Substitutions in a minibinder against a CGNR zinc finger protein

Target, a zinc finger CGNR domain-containing protein from Actinomycetes: MDVQVRPMPMDTLVELVNGWGAEPRRAGARSDVPARAGHVHGAGLPRDLADRLTDADLVAFADLVFAIFDLPTTAERVGRISALLAGLTVRPDLVIDDGGGDGDGGGGVRVRPVWRTTADDALLAAALLALRDQLTGRDPGRLGICVDGGCADVYVDVSPAGRRRFCSVQCQNRARAADYRRRLRAAR

Starting binder, 63 residues: MISPERLEELAERFQAVGFRMSKEDRGFVRLMRAFRRVRATGSADDVAYFERLLEELEARIAA

The two are predicted to dock like this:
Amino acid sequence: MDVQVRPMPMDTLVELVNGWGAEPRRAGARSDVPARAGHVHGAGLPRDLADRLTDADLVAFADLVFAIFDLPTTAERVGRISALLAGLTVRPDLVIDDGGGDGDGGGGVRVRPVWRTTADDALLAAALLALRDQLTGRDPGRLGICVDGGCADVYVDVSPAGRRRFCSVQCQNRARAADYRRRLRAAR
Amino acid sequence: MISPERLEELAERFQAVGFRMSKEDRGFVRLMRAFRRVRATGSADDVAYFERLLEELEARIAA
């Protein structure tokens, strides 16, 4: 265990799942090659490991995480995340940073928590640690899959009320327009 | 094989249910999965299964 990871930023996790996952891509009729560098390099794992990820690695990762969003309840999502974490080689650790910053002559020692894992587990560990933090933070029911008829993107609902049903304003607008046309046809 | 016009109609009905259903409703999750299969295969069997689930949830919402 000689690789340090951090919990993946949730927006990066969502972008990887939606860009590489079979279900989001099929529903959105995506044929483009997803962008790698901005998302993968910000995923909470060392850059050299990120550079070695293949397209197949990203697809497998995205489909596995999509399946977590696709579970109906928080309890099932927790159970799946817990089971996946148990199969990884990941442990908490501490590191010491020297106080070399400007403007402080105090010689302070900073202790930081880190996660250690193997190279093979790094991508999934970063994602599962992020989901672990997400579910213990705000309302655990905020993980969702878009209900627009032409979309299957995952999202995290950060709205105050927690009632979001769409991955984006674009999908919400598309769905509202389609619903309006449906009601007009029904009124005839 | 499902026509594009029928698929669009089913998509509109699907999302209308989604406006009303909890994200954690098991019936709705089954509906979402069934719709993804309809989009993937277009087969008559998958459409029939999806429509059965859709009709059940539409009836729950109307009640």

The site ran from the target's helical Glu23, Phe66 and Asp70, past Pro72 and the Val147 to Gly149 loop, to an arginine-rich helix containing Ala175. The binder faced it mainly with its first two helices and their connecting loop. All structures and binding effects here were computed, not measured, and may be mistaken.

Trial 1 changed glutamate 24 to isoleucine and valine 29 to leucine, and predicted binding was far worse than for the starting design. Both original residues had rested on the target's Pro72. Isoleucine could not replace the glutamate's hydrogen bond to target Thr74, but with no reliable pose the cause stayed uncertain.

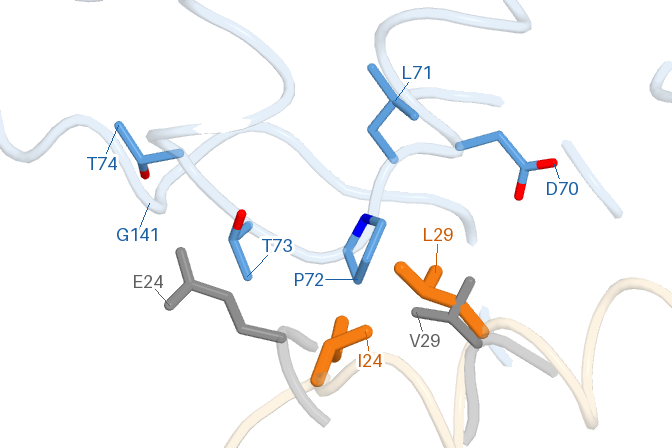
Glutamate 24 to isoleucine and valine 29 to leucine, overlaid on the earlier pose near target Pro72 and Thr74, with old side chains gray, new ones orange and target residues blue. Dashes in these pictures mark polar contacts in a single prediction; a bond that most other predictions lack is treated as absent in the text.

In trial 2, the variant with methionine 21 to tryptophan and arginine 39 to valine showed greatly reduced predicted binding. Met21, in the loop, had only grazed the target's Arg165. Arg39 had reached target Ala27 and hydrogen-bonded to the Gly149 backbone, which a short, nonpolar side chain could not do.

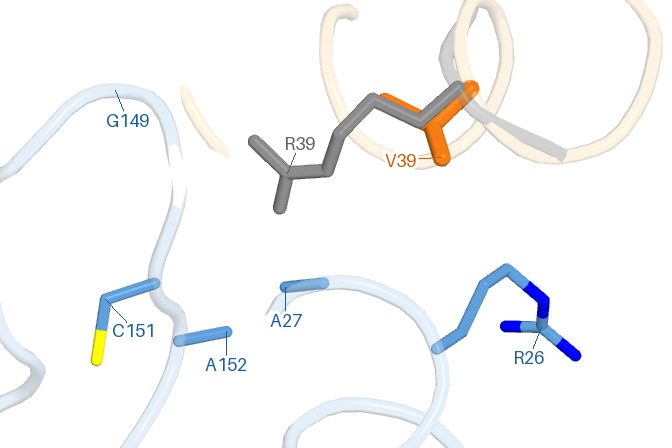
Arginine 39 to valine, overlaid on the earlier pose near target Ala27 and Gly149.

Trial 3 swapped glutamate 8 to glutamine and phenylalanine 28 to tyrosine, and the binder ended up much weaker in the prediction. Glu8 had no lasting contact, whereas Phe28, on the second helix, lay against the target's Val147. An added hydroxyl may have suited that nonpolar spot poorly.

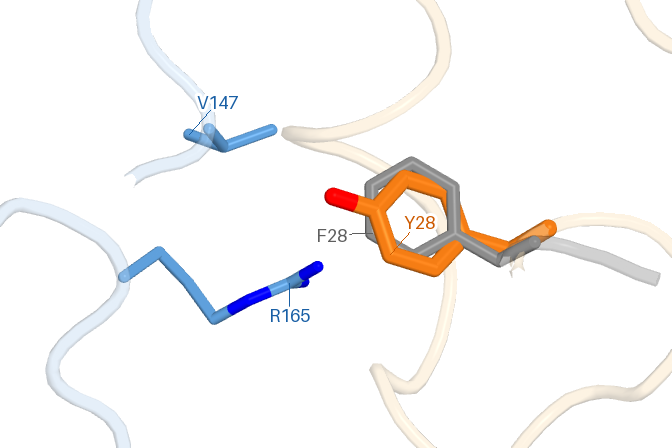
Phenylalanine 28 to tyrosine, with target Val147 and Arg165.

With glutamine 15 to glutamate and lysine 23 to aspartate, the trial 4 variant lost much of its predicted affinity. Gln15 had touched the target's Asp148, so an acid there risked repulsion. Lys23 had hydrogen-bonded to the target's Gly141 backbone, which aspartate was ill equipped to do.

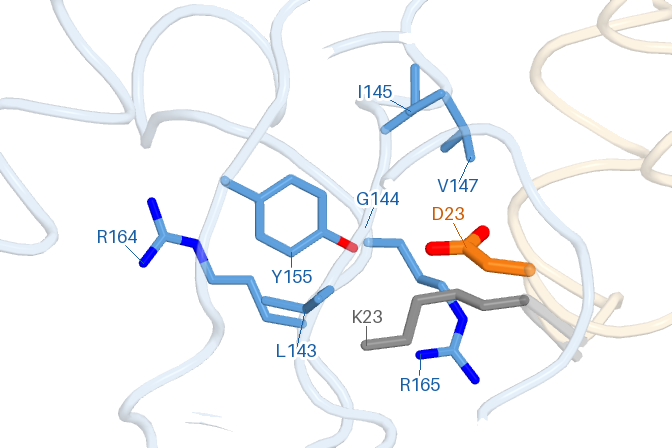
Lysine 23 to aspartate, overlaid on the earlier pose near target Arg164 and Arg165.

Trial 5, arginine 36 to asparagine with alanine 40 to tryptophan, was computed to be far worse. Arg36 had lain against the target's Phe66 and formed salt bridges with its Glu23 and Asp70, and asparagine offered neither the reach nor the charge. Tryptophan may also have crowded target Arg26, which Ala40 had touched.

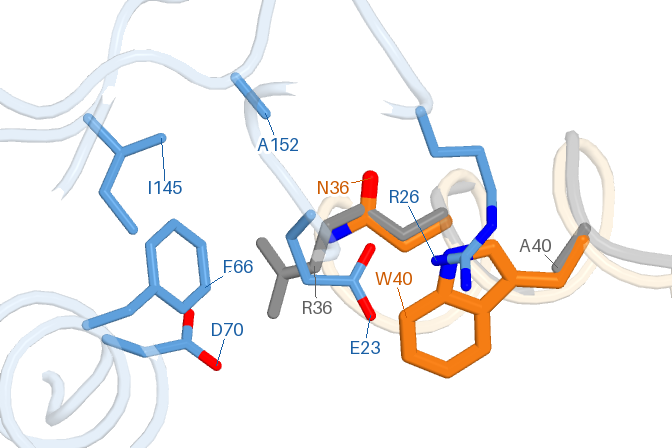
Arginine 36 to asparagine and alanine 40 to tryptophan, overlaid on the earlier pose near target Glu23, Arg26, Phe66 and Asp70.

In trial 6, methionine 21 to glycine, glutamate 24 to aspartate and valine 29 to arginine together reduced predicted binding. Gly21 made a backbone hydrogen bond to the target's Arg165, but the shorter Asp24 lost hold of target Pro72 and Thr74. Arg29 still touched that proline, though near the like-charged target Arg77. The binder's Phe14 and Gln15 also lost contacts, so no single substitution could be blamed.

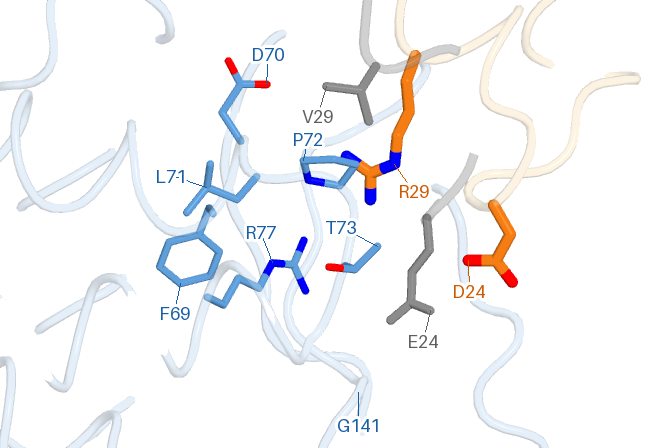
Valine 29 to arginine and glutamate 24 to aspartate, with target Asp70, Pro72 and Arg77.

Trial 7 swapped phenylalanine 14 to methionine and serine 43 to threonine, giving a binder predicted to be stronger. Met14 only brushed the target's Val147, where the ring had packed, and position 43 stayed off the interface. The binder's Met32 now reached Val147 and its Lys23 hydrogen-bonded to the target's Gly162 backbone, so the gain may have come from resettling. Both substitutions were carried forward.

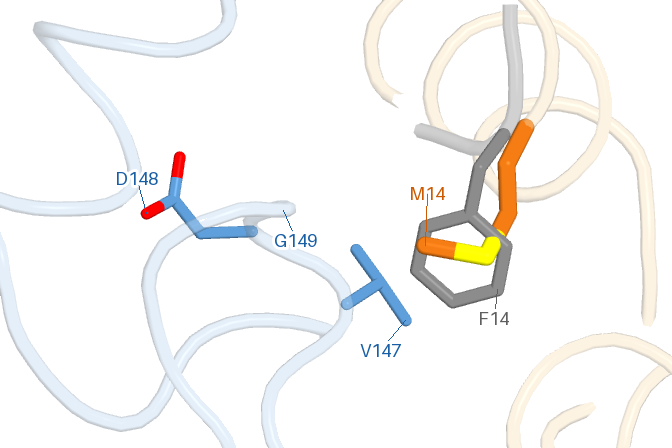
Phenylalanine 14 to methionine, with target Val147 and Gly149.

In trial 8, the variant with glutamine 15 to histidine and glutamate 24 to tyrosine lost predicted affinity heavily against the best design so far. Gln15 had leaned on the target's Asp148, and Glu24 had hydrogen-bonded to its Thr74. Rings may have fitted these places badly, but no dependable pose emerged to show it.

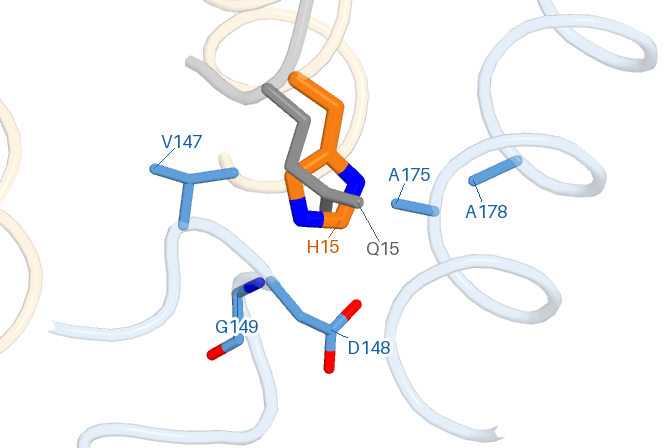
Glutamine 15 to histidine, with target Asp148 and Ala175.

Trial 9 combined glutamate 12 to aspartate, lysine 23 to arginine and glutamate 24 to aspartate, and predicted binding was about equivalent. The shortened acids lost a salt bridge to the target's Arg185 and hydrogen bonds to its Thr74, respectively. Arg23 kept the lysine's salt bridge to target Asp157 and added a hydrogen bond to the Gly141 backbone, perhaps compensating. The substitutions were not kept.

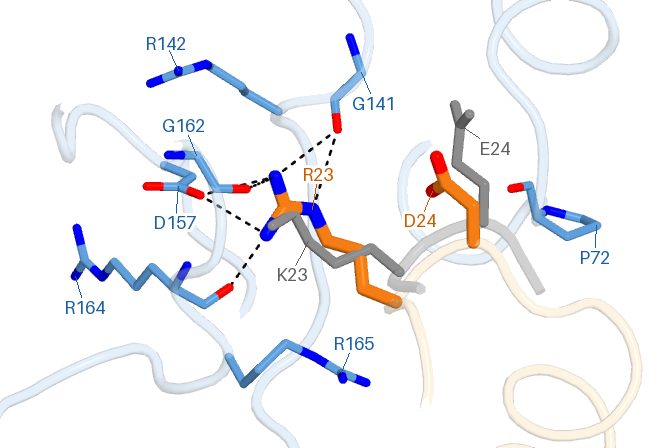
Lysine 23 to arginine and glutamate 24 to aspartate, with target Pro72, Gly141 and Asp157.

The trial 10 variant, with phenylalanine 19 to isoleucine, phenylalanine 28 to tyrosine and arginine 33 to tyrosine, showed sharply reduced predicted binding. Phe19 had spanned the target's Phe166, Ala175 and Asp179, and Arg33 had paired with its Asp70. Losing that ring or that charge, or again putting a hydroxyl by target Val147, could each have mattered.

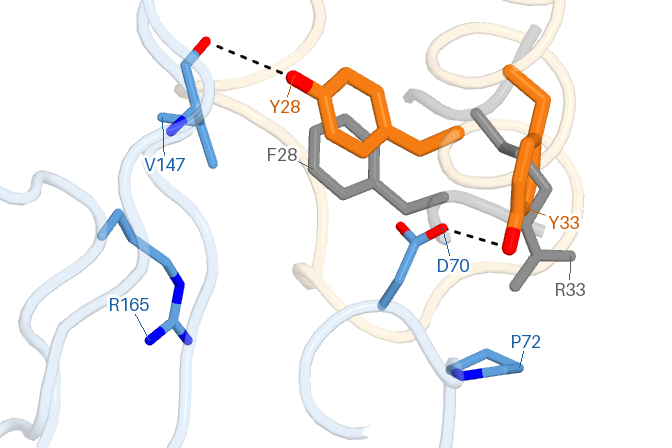
Arginine 33 to tyrosine and phenylalanine 28 to tyrosine, with target Asp70 and Val147.

Trial 11 swapped arginine 26 to isoleucine and arginine 39 to valine, leaving a far weaker binder in the model. The binder's Arg26 had lain on the target's Pro72 and paired with its Glu76, while Arg39 had bonded to its Gly149 backbone. Neither branched hydrocarbon could supply those polar interactions.

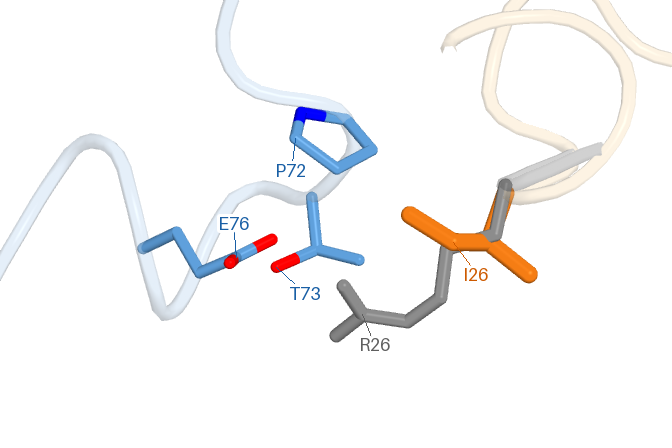
Arginine 26 to isoleucine, overlaid on the earlier pose near target Pro72 and Glu76.

With arginine 26 to leucine and arginine 39 to serine, the trial 12 variant also lost much of its predicted affinity. Serine was polar but probably too short to reach the target's Gly149, and leucine could not pair with its Glu76. Because binder position 26 never changed alone, its share remained unknown.

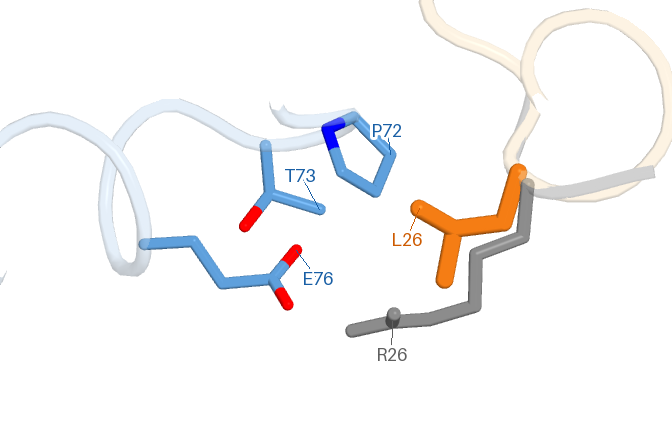
Arginine 26 to leucine, overlaid on the earlier pose near target Pro72 and Glu76.

Trial 13, glutamate 24 to aspartate, valine 29 to glutamine and arginine 36 to aspartate, came out far worse in the prediction. Asp24 had been tolerated in trial 9, and Gln29 replaced a small contact with the target's Pro72. The likeliest culprit was Asp36, an acid where arginine had bridged the acidic target residues Glu23 and Asp70.

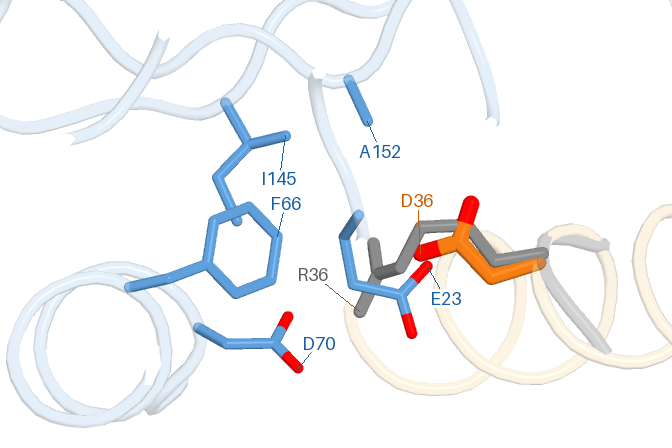
Arginine 36 to aspartate, overlaid on the earlier pose near target Glu23 and Asp70.

In trial 14, the variant with glutamine 15 to arginine and valine 29 to arginine showed improved predicted binding. Arg15 turned a simple contact with the target's Asp148 into a salt bridge and extended along its Arg174, Ala175 and Ala178. Arg29 stayed on target Pro72 and added hydrogen bonds to the Asp70 and Leu71 backbone, which it had not made in trial 6. These gains apparently outweighed the nearby positive charges of target Arg174 and Arg77, and both substitutions were kept.

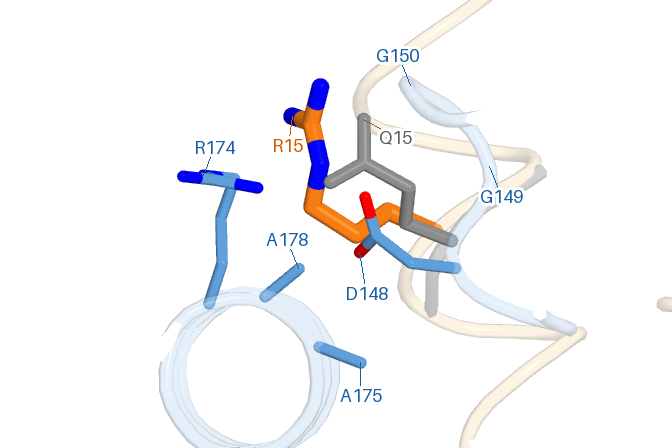
Glutamine 15 to arginine, with the old binder overlaid on the new pose near target Asp148, Arg174 and Ala175.

Trial 15 swapped phenylalanine 19 to glutamate and isoleucine 61 to valine, and the binder was predicted to be much weaker than the best design so far. Phe19 had covered the target's Ala175, Arg176 and Asp179, so glutamate removed a broad surface and put acid beside acid. Ile61, on the third helix, had touched target Arg182.

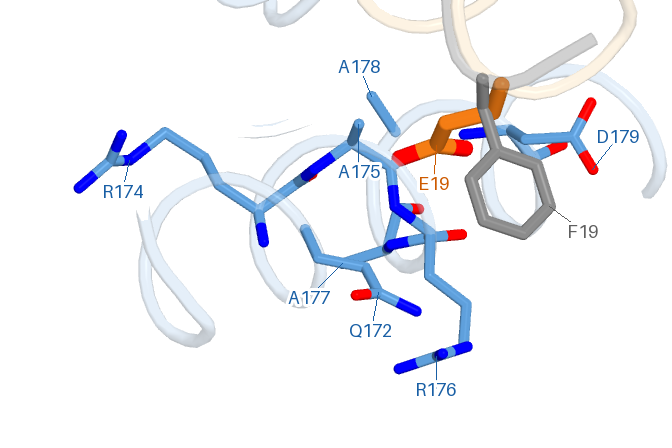
Phenylalanine 19 to glutamate, overlaid on the earlier pose near target Ala175, Arg176 and Asp179.

With alanine 11 to leucine, phenylalanine 28 to leucine and tyrosine 49 to aspartate, the trial 16 variant gained predicted affinity. Leu11 packed over the target's Gly149 and Gly150, which plausibly helped, since glycines leave backbone exposed and alanine had hardly reached it. Leu28 preserved the nonpolar contact with target Val147, and position 49 made no lasting contact. All three were carried forward, their separate effects unresolved.

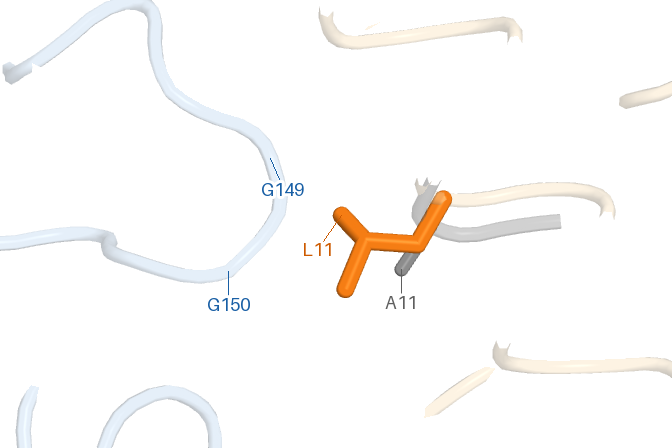
Alanine 11 to leucine, with target Gly149 and Gly150.

Trial 17, alanine 16 to lysine with isoleucine 61 to valine, was computed to be far worse. Ala16 had nestled against the target's Ala178, Asp179 and Arg182. Lysine lost the Asp179 contact and brought positive charge near target Arg185, while the shorter Val61 no longer reached Arg182. Either could have hurt.

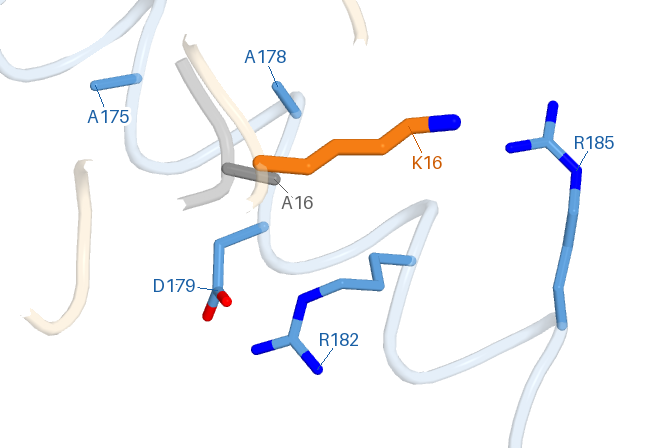
Alanine 16 to lysine, with target Asp179, Arg182 and Arg185.

In trial 18, the variant with arginine 30 to glutamate and alanine 59 to arginine showed essentially unchanged predicted binding. Neither position held the target before or after, which probably explained the tolerance of new charges. Neither substitution was kept.

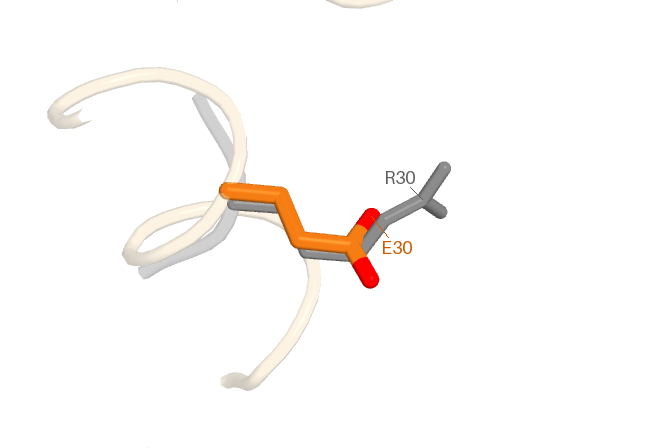
Arginine 30 to glutamate, with no target residue near enough to draw.

The best design overall came from trial 16, with Leu11, Met14, Arg15, Leu28, Arg29, Thr43 and Asp49 replacing the starting residues. It had a confidently modelled interface and was predicted to bind far better than the start.

Final binder: MISPERLEELLERMRAVGFRMSKEDRGLRRLMRAFRRVRATGTADDVADFERLLEELEARIAA

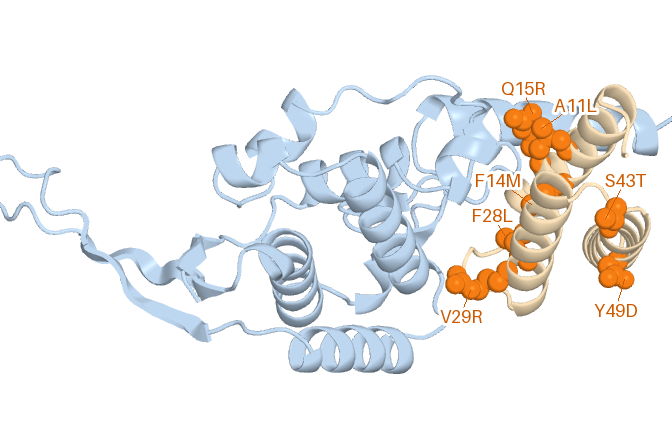
The final complex, with the target pale blue, the binder pale orange and side chains that differ from the start as orange spheres.

The predictions favored long, positive binder side chains facing the target's acids and exposed backbone: Arg15 at Asp148, lysine or arginine 23 at Asp157, and Arg29, Arg33 and Arg36 around Asp70. They also favored leaving the binder's Arg26 and Arg39 in place. Nonpolar Leu11, Met14, Leu28 and Met32 suited the target's Val147 to Gly150 loop, while a small Ala16, an aromatic Phe19 and Ile61 suited its arginine-rich helix. Though always tested alongside other substitutions, the binder changes to avoid appeared to be acids at 15, 19, 23 or 36, tyrosine at 28, lysine at 16 and short side chains at 39.